Nanobody design against an IrrE N-terminal-like domain

The target is an IrrE N-terminal-like domain-containing protein from Planctomycetota, and the sequence used may be a single domain of it.

Target sequence: MTTSTSDEFATYLHPFRQLPNLQKRVLFVLKALPPDVQQDFLGDHRFRVELDNYEPGKGWTLFMPTPGPDGGGSRCVVLKPKLDAASEAFAQYVIAHEFAHAFLRNGGWGEITDVEEAADALAATWGFCRPVA

Starting nanobody: EVQLVESGGGVVQPGGSLRLSCAASGSTISKYVSAWYRQAPGKQRELVALILRDGSSWSADSVKGRFTISRVNAKDTVYLQMNSLRPEDTALYYCYMYRSTSSRANQYWGQGTLVTVSS

Folding the sequences together gives this model.
Amino acid sequence: MTTSTSDEFATYLHPFRQLPNLQKRVLFVLKALPPDVQQDFLGDHRFRVELDNYEPGKGWTLFMPTPGPDGGGSRCVVLKPKLDAASEAFAQYVIAHEFAHAFLRNGGWGEITDVEEAADALAATWGFCRPVA
Amino acid sequence: EVQLVESGGGVVQPGGSLRLSCAASGSTISKYVSAWYRQAPGKQRELVALILRDGSSWSADSVKGRFTISRVNAKDTVYLQMNSLRPEDTALYYCYMYRSTSSRANQYWGQGTLVTVSS
């Protein structure tokens, strides 16, 4: 299956190799992104997707203070392992929401507000609306 | 139900300016994240600029310094000021609004207004 999965995303998937549900969902969201967003991420070494749980608790993701290749701002998305057990729709929404944050922080300026609604709005246009209880 | 109507598109020479307007009805726009998207022939729709409820804004690198999104809540209208227009800015421009609460998420699109930057 390596020839059917784009090598361009392979680096992002490696951290999830032991969590096949989550890995598949990360790949699905990456492939669903508009081409301009995909190219923005692929062209920026500051964008990374990591797996970690250094702060246990209710949250599904973590902020990881990982500097970019140039030492500027971070576009790193950190997913907790427990997301592997979440529903497909919820996991994909969480992943897309965090990718929206990463996209909006492009350029290293750090000037855009980090507003959850902006991320939700962008993720919704990508096909990943917040699941409603 | 929110309805969005764009206007202000047209034909302009390279280096020219246009201001797009998006009039909203059916709700108060101050409750929404607003954005402009564009779709050039043969391409997918792309985000151009957005403005948050607090008035802070973001624009894509391809238009940064040339395009400015703004909002006048009293008129329920969002604007896109486009300066120094280039042929590659030719596209159908769509207004977008989004609101998410704990119990619902709603998104609305306008019909689009065409901007043509002629050679």
């Amino acid at each position: 299956m390596t020839t059917s999965t784009s090598d361009e995303f392979a680096t992002y998937l490696h951290p999830f190799r032991q969590l096949p549900n989550l890995q598949k969902r990360v790949l699905f969201v990456l492939k669903a992104l508009p081409p301009d967003v995909q190219q923005d991420f692929l062209g920026d070494h500051r964008f990374r997707v990591e797996l970690d749980n250094y702060e246990p608790g209710k949250g599904w993701t973590l902020f990881m203070p990982t500097p970019g290749p140039d030492g500027g701002g971070s576009r790193c998305v950190v997913l907790k392992p427990k997301l592997d057990a979440a529903s497909e729709a919820f996991a994909q929404y969480v992943i897309a929401h965090e990718f929206a944050h990463a996209f909006l922080r492009n350029g290293g300026w750090g000037e855009i507000t980090d507003v959850e609604e902006a991320a939700d709005a962008l993720a919704a246009t990508w096909g990943f609306c917040r699941p409603v209880a | 139900e929110v309805q969005l109507v764009e206007s202000g598109g047209g034909v302009v020479q390279p280096g020219g300016s246009l201001r797009l307007s998006c009039a909203a009805s059916g709700s108060t726009i101050s409750k929404y994240v607003s954005a402009w998207y564009r779709q050039a022939p043969g391409k997918q729709r792309e985000l151009v600029a957005l403005i948050l409820r607090d008035g802070s804004s973001w624009s894509a690198d391809s238009v940064k310094g040339r395009f400015t999104i703004s909002r006048v809540n009293a008129k329920d209208t969002v604007y896109l000021q486009m300066n120094s227009l280039r042929p590659e800015d030719t596209a159908l421009y769509y207004c977008y609004m989004y609101r998410s609460t704990s119990s619902r998420a709603n998104q609305y699109w306008g019909q689009g207004t065409l901007v043509t930057v002629s050679s």

The site centers on the target's helical stretch from E117 to T125, where small alanines lie among acidic side chains. It is flanked by the target's F103, L104 and loop around T113, and by its tail from C129 to A133. Numbering runs sequentially along each chain, without an antibody scheme. All structures and outcomes here are computed, and none has been tested in the laboratory. Each trial mutates the parent, meaning the best nanobody so far, and is compared with it.

L52V+T101E is predicted to destabilize the complex strongly. In the parent, L52 of CDR2 packs against target A118, and the backbone of T101 in CDR3 hydrogen-bonds to target R130. The variant has no reliable pose. A glutamate near an arginine might look attractive, but nothing here supports that pairing, and neither mutation can be blamed alone.

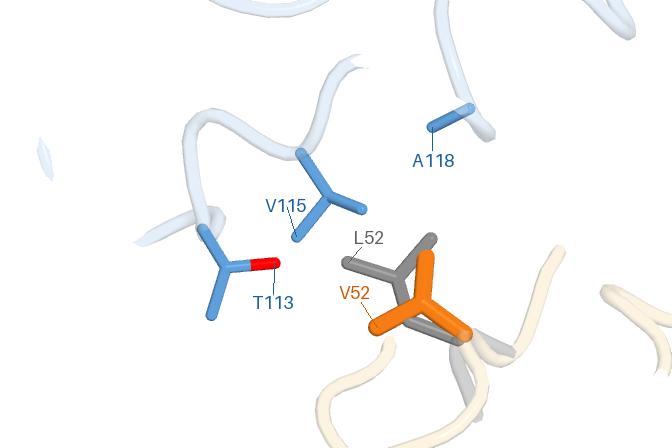
L52V overlaid on the parent's pose near target T113, V115 and A118, with the old side chain gray, the new one orange and target residues blue. Here and below, any dashes link polar atoms that lie close in one sampled model; some don't hold up in repeat predictions, and the text doesn't count them.

D54F+S100T is also predicted to be destabilizing. D54 in CDR2 only grazes target T113, while S100 in CDR3 hydrogen-bonds to target R130. Threonine keeps the hydroxyl but adds a branch, and phenylalanine replaces a small charged group with a large ring. Either could be awkward, though the variant's placement is too uncertain to tell.

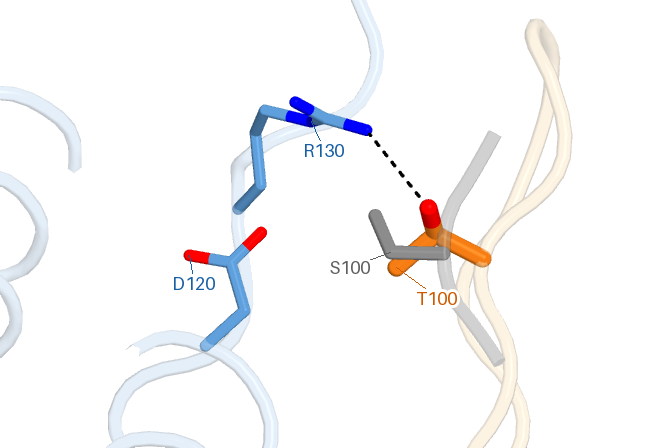
S100T with target D120 and R130.

With L50Q+L52V, the prediction is a large loss of stability. These CDR2 leucines face a nonpolar patch, L50 brushing target L104 and A118 and L52 resting on A118. No dependable pose emerges. A polar amide may suit that patch poorly, but L52V is shared with an earlier loss and could also be responsible.

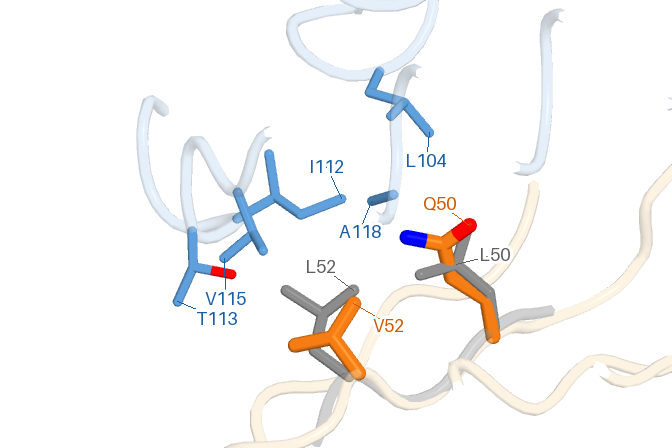
L50Q and L52V overlaid on the parent's pose, with target L104, I112 and A118.

L52F+Y96A is predicted to destabilize the complex severely, and the model cannot place the variant with confidence. Y96 in CDR3 hydrogen-bonds to the backbone of target A121 and packs on target T125, and alanine has neither the hydroxyl nor the ring for this. Phenylalanine at 52 may also crowd target A118.

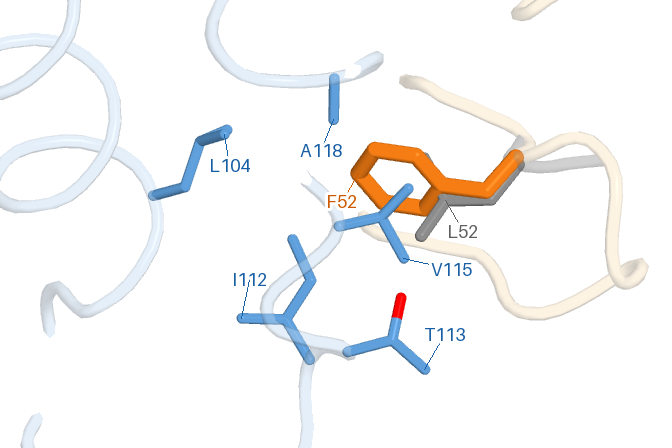
L52F overlaid on the parent's pose, with target I112, V115 and A118.

For R53K+S102F, the complex is predicted to be less stable. R53 in CDR2 packs against target E117 and forms a salt bridge with it, whereas S102 in CDR3 just skims target R130. Lysine preserves the charge, so the bulky phenylalanine is the more drastic change, but there is no trustworthy pose to show a cause.

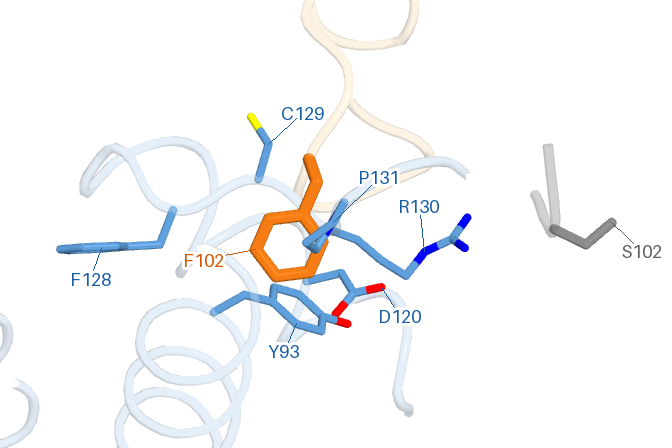
S102F overlaid on the parent's pose, with target C129, R130 and P131.

D54P+Q107R is predicted to destabilize the complex. Proline constrains the CDR2 backbone where D54 lightly meets target T113. Arginine brings a charge to the CDR3 position where Q107 packs on target A124, a side chain that cannot compensate it. Both are plausible costs, and the pose is again uncertain.

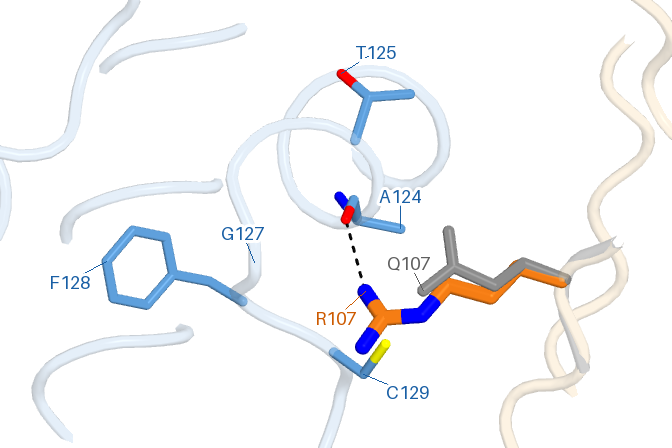
Q107R with target A124, T125 and C129.

A large destabilization is predicted for S57G+S102L. Both serines are marginal to the interface, S57 in CDR2 near target I112 and S102 near target R130, yet the variant has no convincing pose. Such faint contacts do not explain the result. The serines may matter more for the shape of their loops.

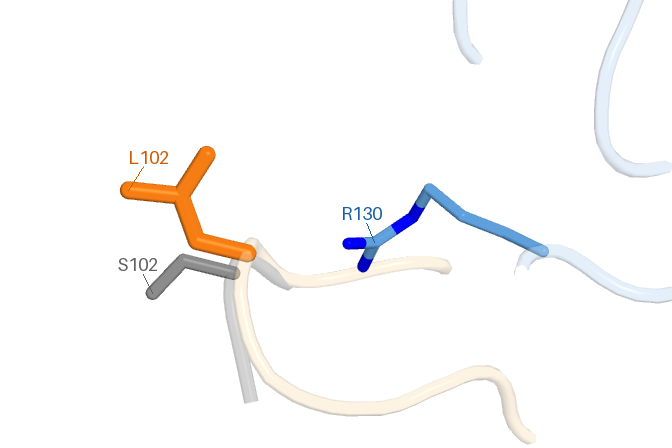
S102L overlaid on the parent's pose beside target R130.

R53K+Y98F is predicted to stabilize the complex and becomes the parent. K53 keeps the packing and salt bridge with target E117 and adds a hydrogen bond to it from its backbone. F98 in CDR3 covers target D120, A121 and A124 as the tyrosine did, suggesting that the ring matters and the hydroxyl is dispensable. Nearby, the binder's A105 now packs on target C129. The credit cannot be divided, but R53K is evidently tolerable, which points toward S102F in the earlier loss.

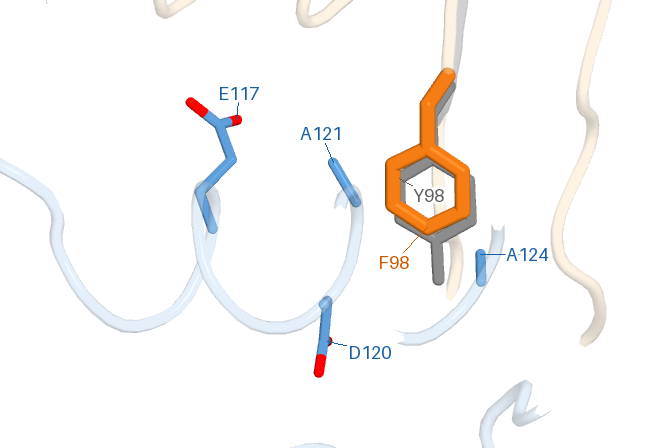
Y98F with target E117, D120, A121 and A124.

A105N+Q107M, both in CDR3, is predicted to stabilize the complex greatly and is carried forward. N105 retains the packing on target C129 and adds a hydrogen bond to the backbone of target R130, which an alanine side chain cannot make. M107 lies on target A124 as glutamine did, with a nonpolar chain that probably suits the methyl group better. Relative to the parent, Y96 also gains packing on target A121, and S100 and the T101 backbone gain hydrogen bonds to target R130. Together the mutations seem to seat the whole loop better.

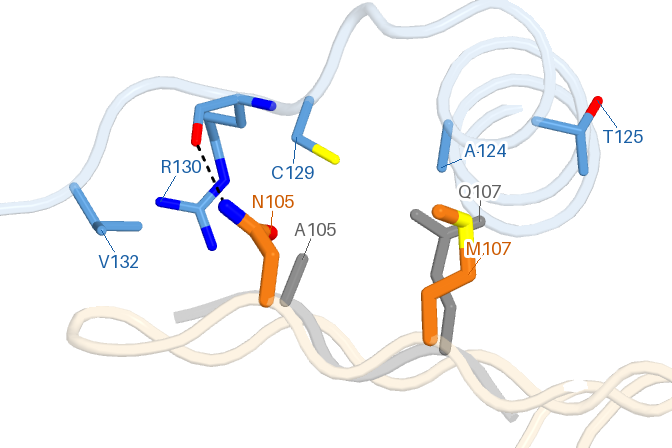
A105N and Q107M with target A124, C129 and R130.

D54G+Y96D is predicted to be strongly destabilizing and leaves no reliable pose. In this parent D54 hydrogen-bonds to target T113, and glycine removes that side chain. Aspartate at 96 replaces a ring that packs on target A121 and T125 and bonds to the A121 backbone. A short, charged group is probably a poor substitute against an already acidic helix.

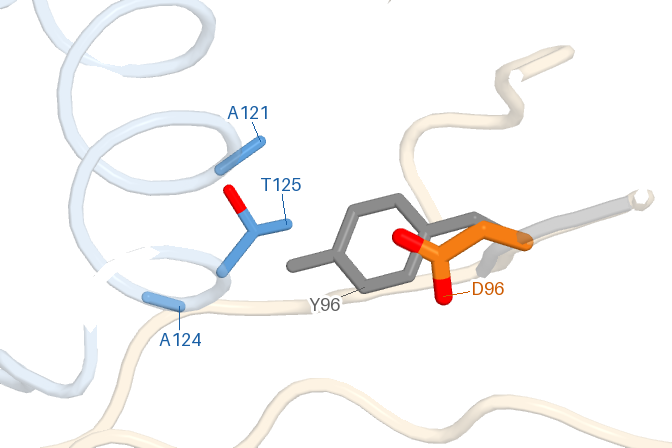
Y96D overlaid on the parent's pose, with target A121, A124 and T125.

Predicted stability falls sharply with S100P+S102P. P100 has no lasting target contact where serine bonded to target R130. S102 brushed target R130, V132 and A133, while P102 brushes only V132. The T101 backbone bond to target R130 and the Y96 packing on target A121 also disappear, suggesting that the prolines distort CDR3 beyond their own positions.

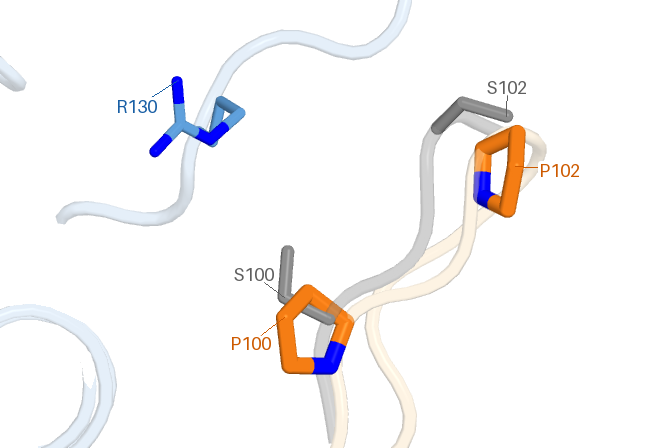
S100P and S102P with target R130.

D54Q+S56T is predicted to destabilize the complex heavily, although both replacements are polar. D54 bonds to target T113, and S56, also in CDR2, packs on target I112 and bonds to both the side chain and backbone of T113. The variant cannot be placed reliably. This network may need short side chains, with little room for extra length or a branch.

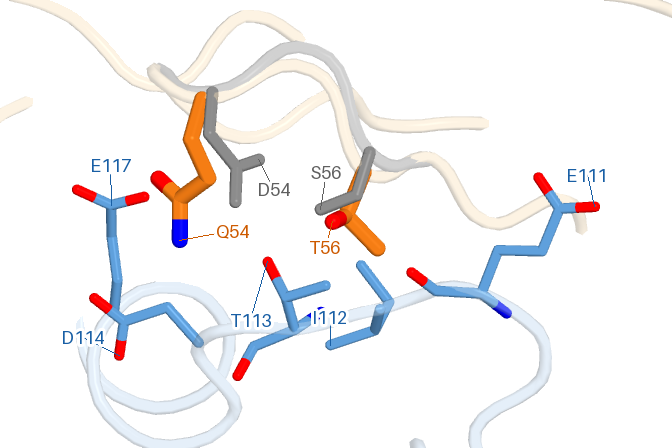
D54Q and S56T overlaid on the parent's pose, with target I112, T113 and D114.

For L50F+S103F, the model predicts a much less stable complex. F50 packs against target L104, I112 and A118, which leucine only grazed, and the binder's new F103 in CDR3 skims target V132 just as serine did. M107 gains packing on target C129, while Y96 loses it on target A121. The contacts do not readily explain the loss, and the added packing does not prevent it.

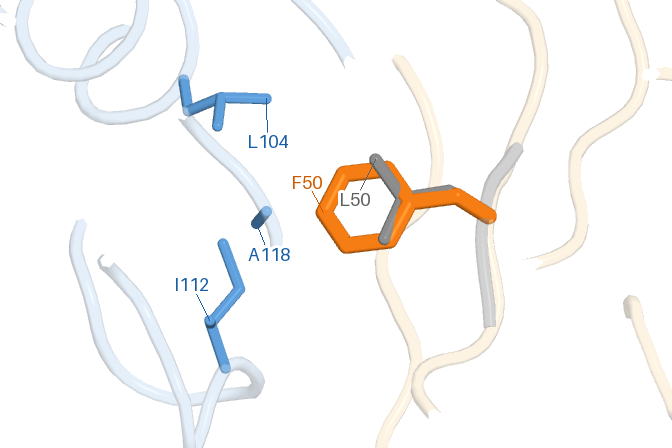
L50F with target L104, I112 and A118.

L52G+R104A is predicted to be stabilizing and becomes the new parent. L52 had packed on target I112, D114, E117 and A118, whereas glycine only grazes D114. In CDR3, the binder's R104 brushed target V132, and alanine brushes V132 and R130. Elsewhere, the binder's V33, E46 and L47 gain packing on target A118, D36 and L122, respectively, while K53 loses its packing and backbone bond to target E117. Removing the leucine may let the nanobody settle closer to the helix, which valine and phenylalanine would not allow, although R104A could contribute too.

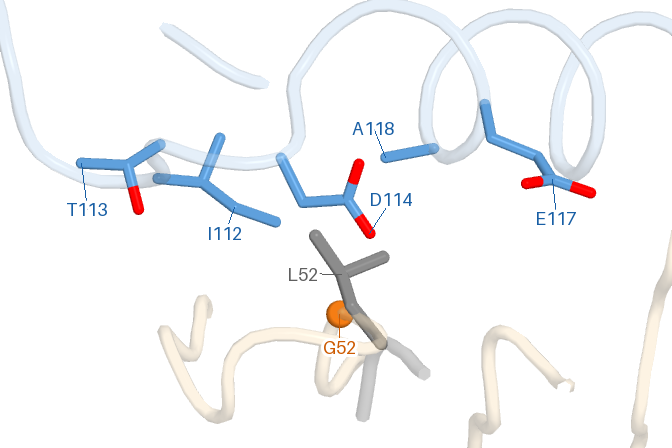
L52G with target I112, D114, E117 and A118.

Y96W+N105T is predicted to destabilize the complex substantially. W96 still packs on target A121 and T125 but lacks the tyrosine's bond to the A121 backbone. T105 makes no persistent contact, giving up target C129 and the R130 backbone. K53 regains packing on target E117 but loses a backbone bond to target D114, and the binder's W109 comes off target T125. Similar chemistry apparently cannot replace precisely placed hydrogen bonds.

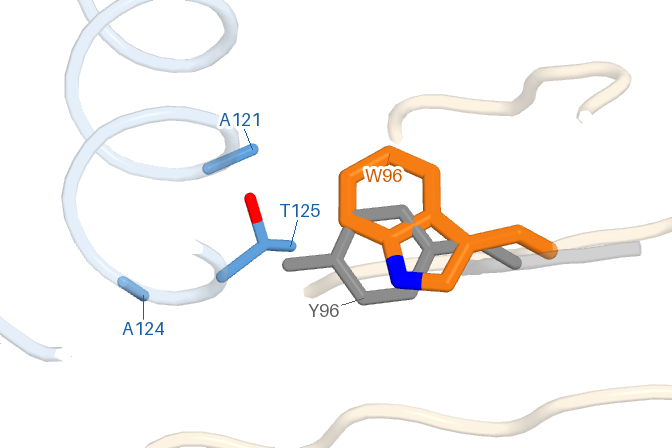
Y96W with target A121, A124 and T125.

With V33T+D54P, a steep drop in stability is predicted, and no pose is dependable. V33 in CDR1 packs on target E117, A118 and A121, so threonine would put a hydroxyl against a largely nonpolar surface. Proline removes the like-charge pairing of D54 with target D114, but also the side chain that bonds to target T113.

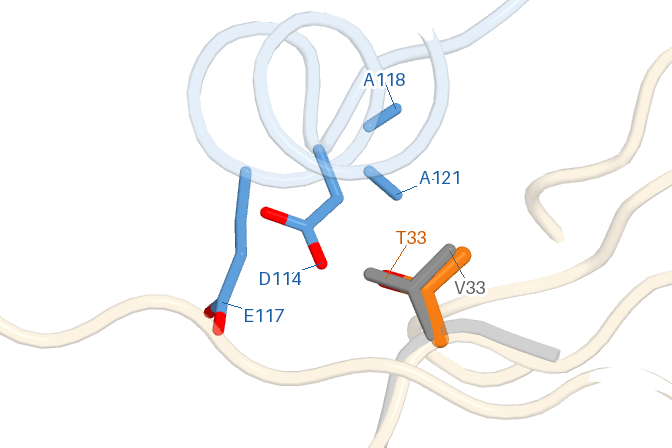
V33T overlaid on the parent's pose, with target E117, A118 and A121.

D54L+S56A is likewise predicted to be highly destabilizing. Neither new side chain can hydrogen-bond to target T113 as the old ones do, and the variant has no credible pose. Losing those bonds probably outweighs any relief of repulsion from target D114.

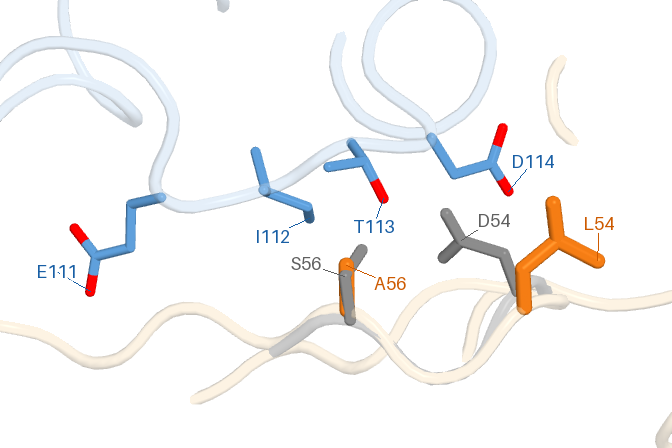
D54L and S56A overlaid on the parent's pose, with target I112, T113 and D114.

S56N+T101P is predicted to destabilize the complex markedly, with the pose unresolved. Asparagine may be too large for the serine's place against target I112 and T113. Proline restricts the backbone through which T101 bonds to target R130, so both flanks of the interface could be disturbed.

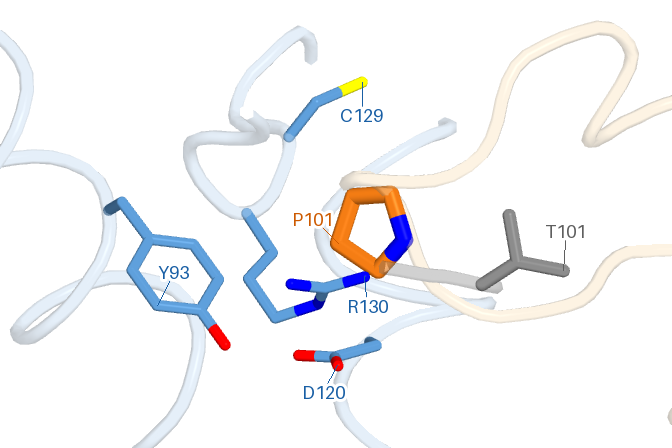
T101P overlaid on the parent's pose, with target D120, C129 and R130.

The best design overall carries L52G+R53K+Y98F+R104A+A105N+Q107M. It is predicted to form a far more stable complex than the starting nanobody, with a confidently modelled interface.

Final nanobody: EVQLVESGGGVVQPGGSLRLSCAASGSTISKYVSAWYRQAPGKQRELVALIGKDGSSWSADSVKGRFTISRVNAKDTVYLQMNSLRPEDTALYYCYMFRSTSSANNMYWGQGTLVTVSS

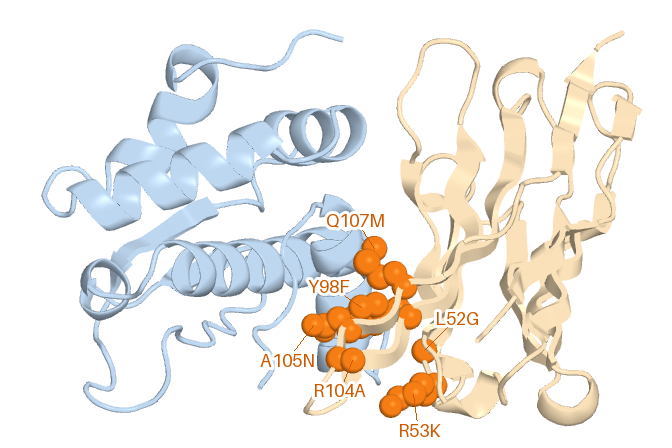
The whole final complex, with the target pale blue, the binder pale orange and the side chains that differ from the start as orange spheres.

The predictions favor a binder that covers the target helix with nonpolar side chains: V33 on A118 and A121, F98 on A121 and A124, and M107 on A124 and T125. The binder's Y96 supplies both a ring and a hydroxyl for the target A121 backbone, and a positive charge at binder position 53 pairs with target E117. The binder's Y37 and W109 on target T125, W58 on target F103 and L104, and D61 on target N106 also contribute contacts but were never mutated.

On the flanks, the predictions favor short polar side chains: the binder's D54 and S56 for target T113, and its S100 and N105, with the T101 backbone, for target R130. They also favor leucine at binder position 50, glycine at 52 and alanine at 104. Because every mutation was tried in a pair, these preferences are inferences. The changes to avoid are prolines in these loops, bulky groups at the binder's S102 or S103, and replacements for Y96 or the serine and aspartate that hold target T113, all of which appear only in designs predicted to be less stable.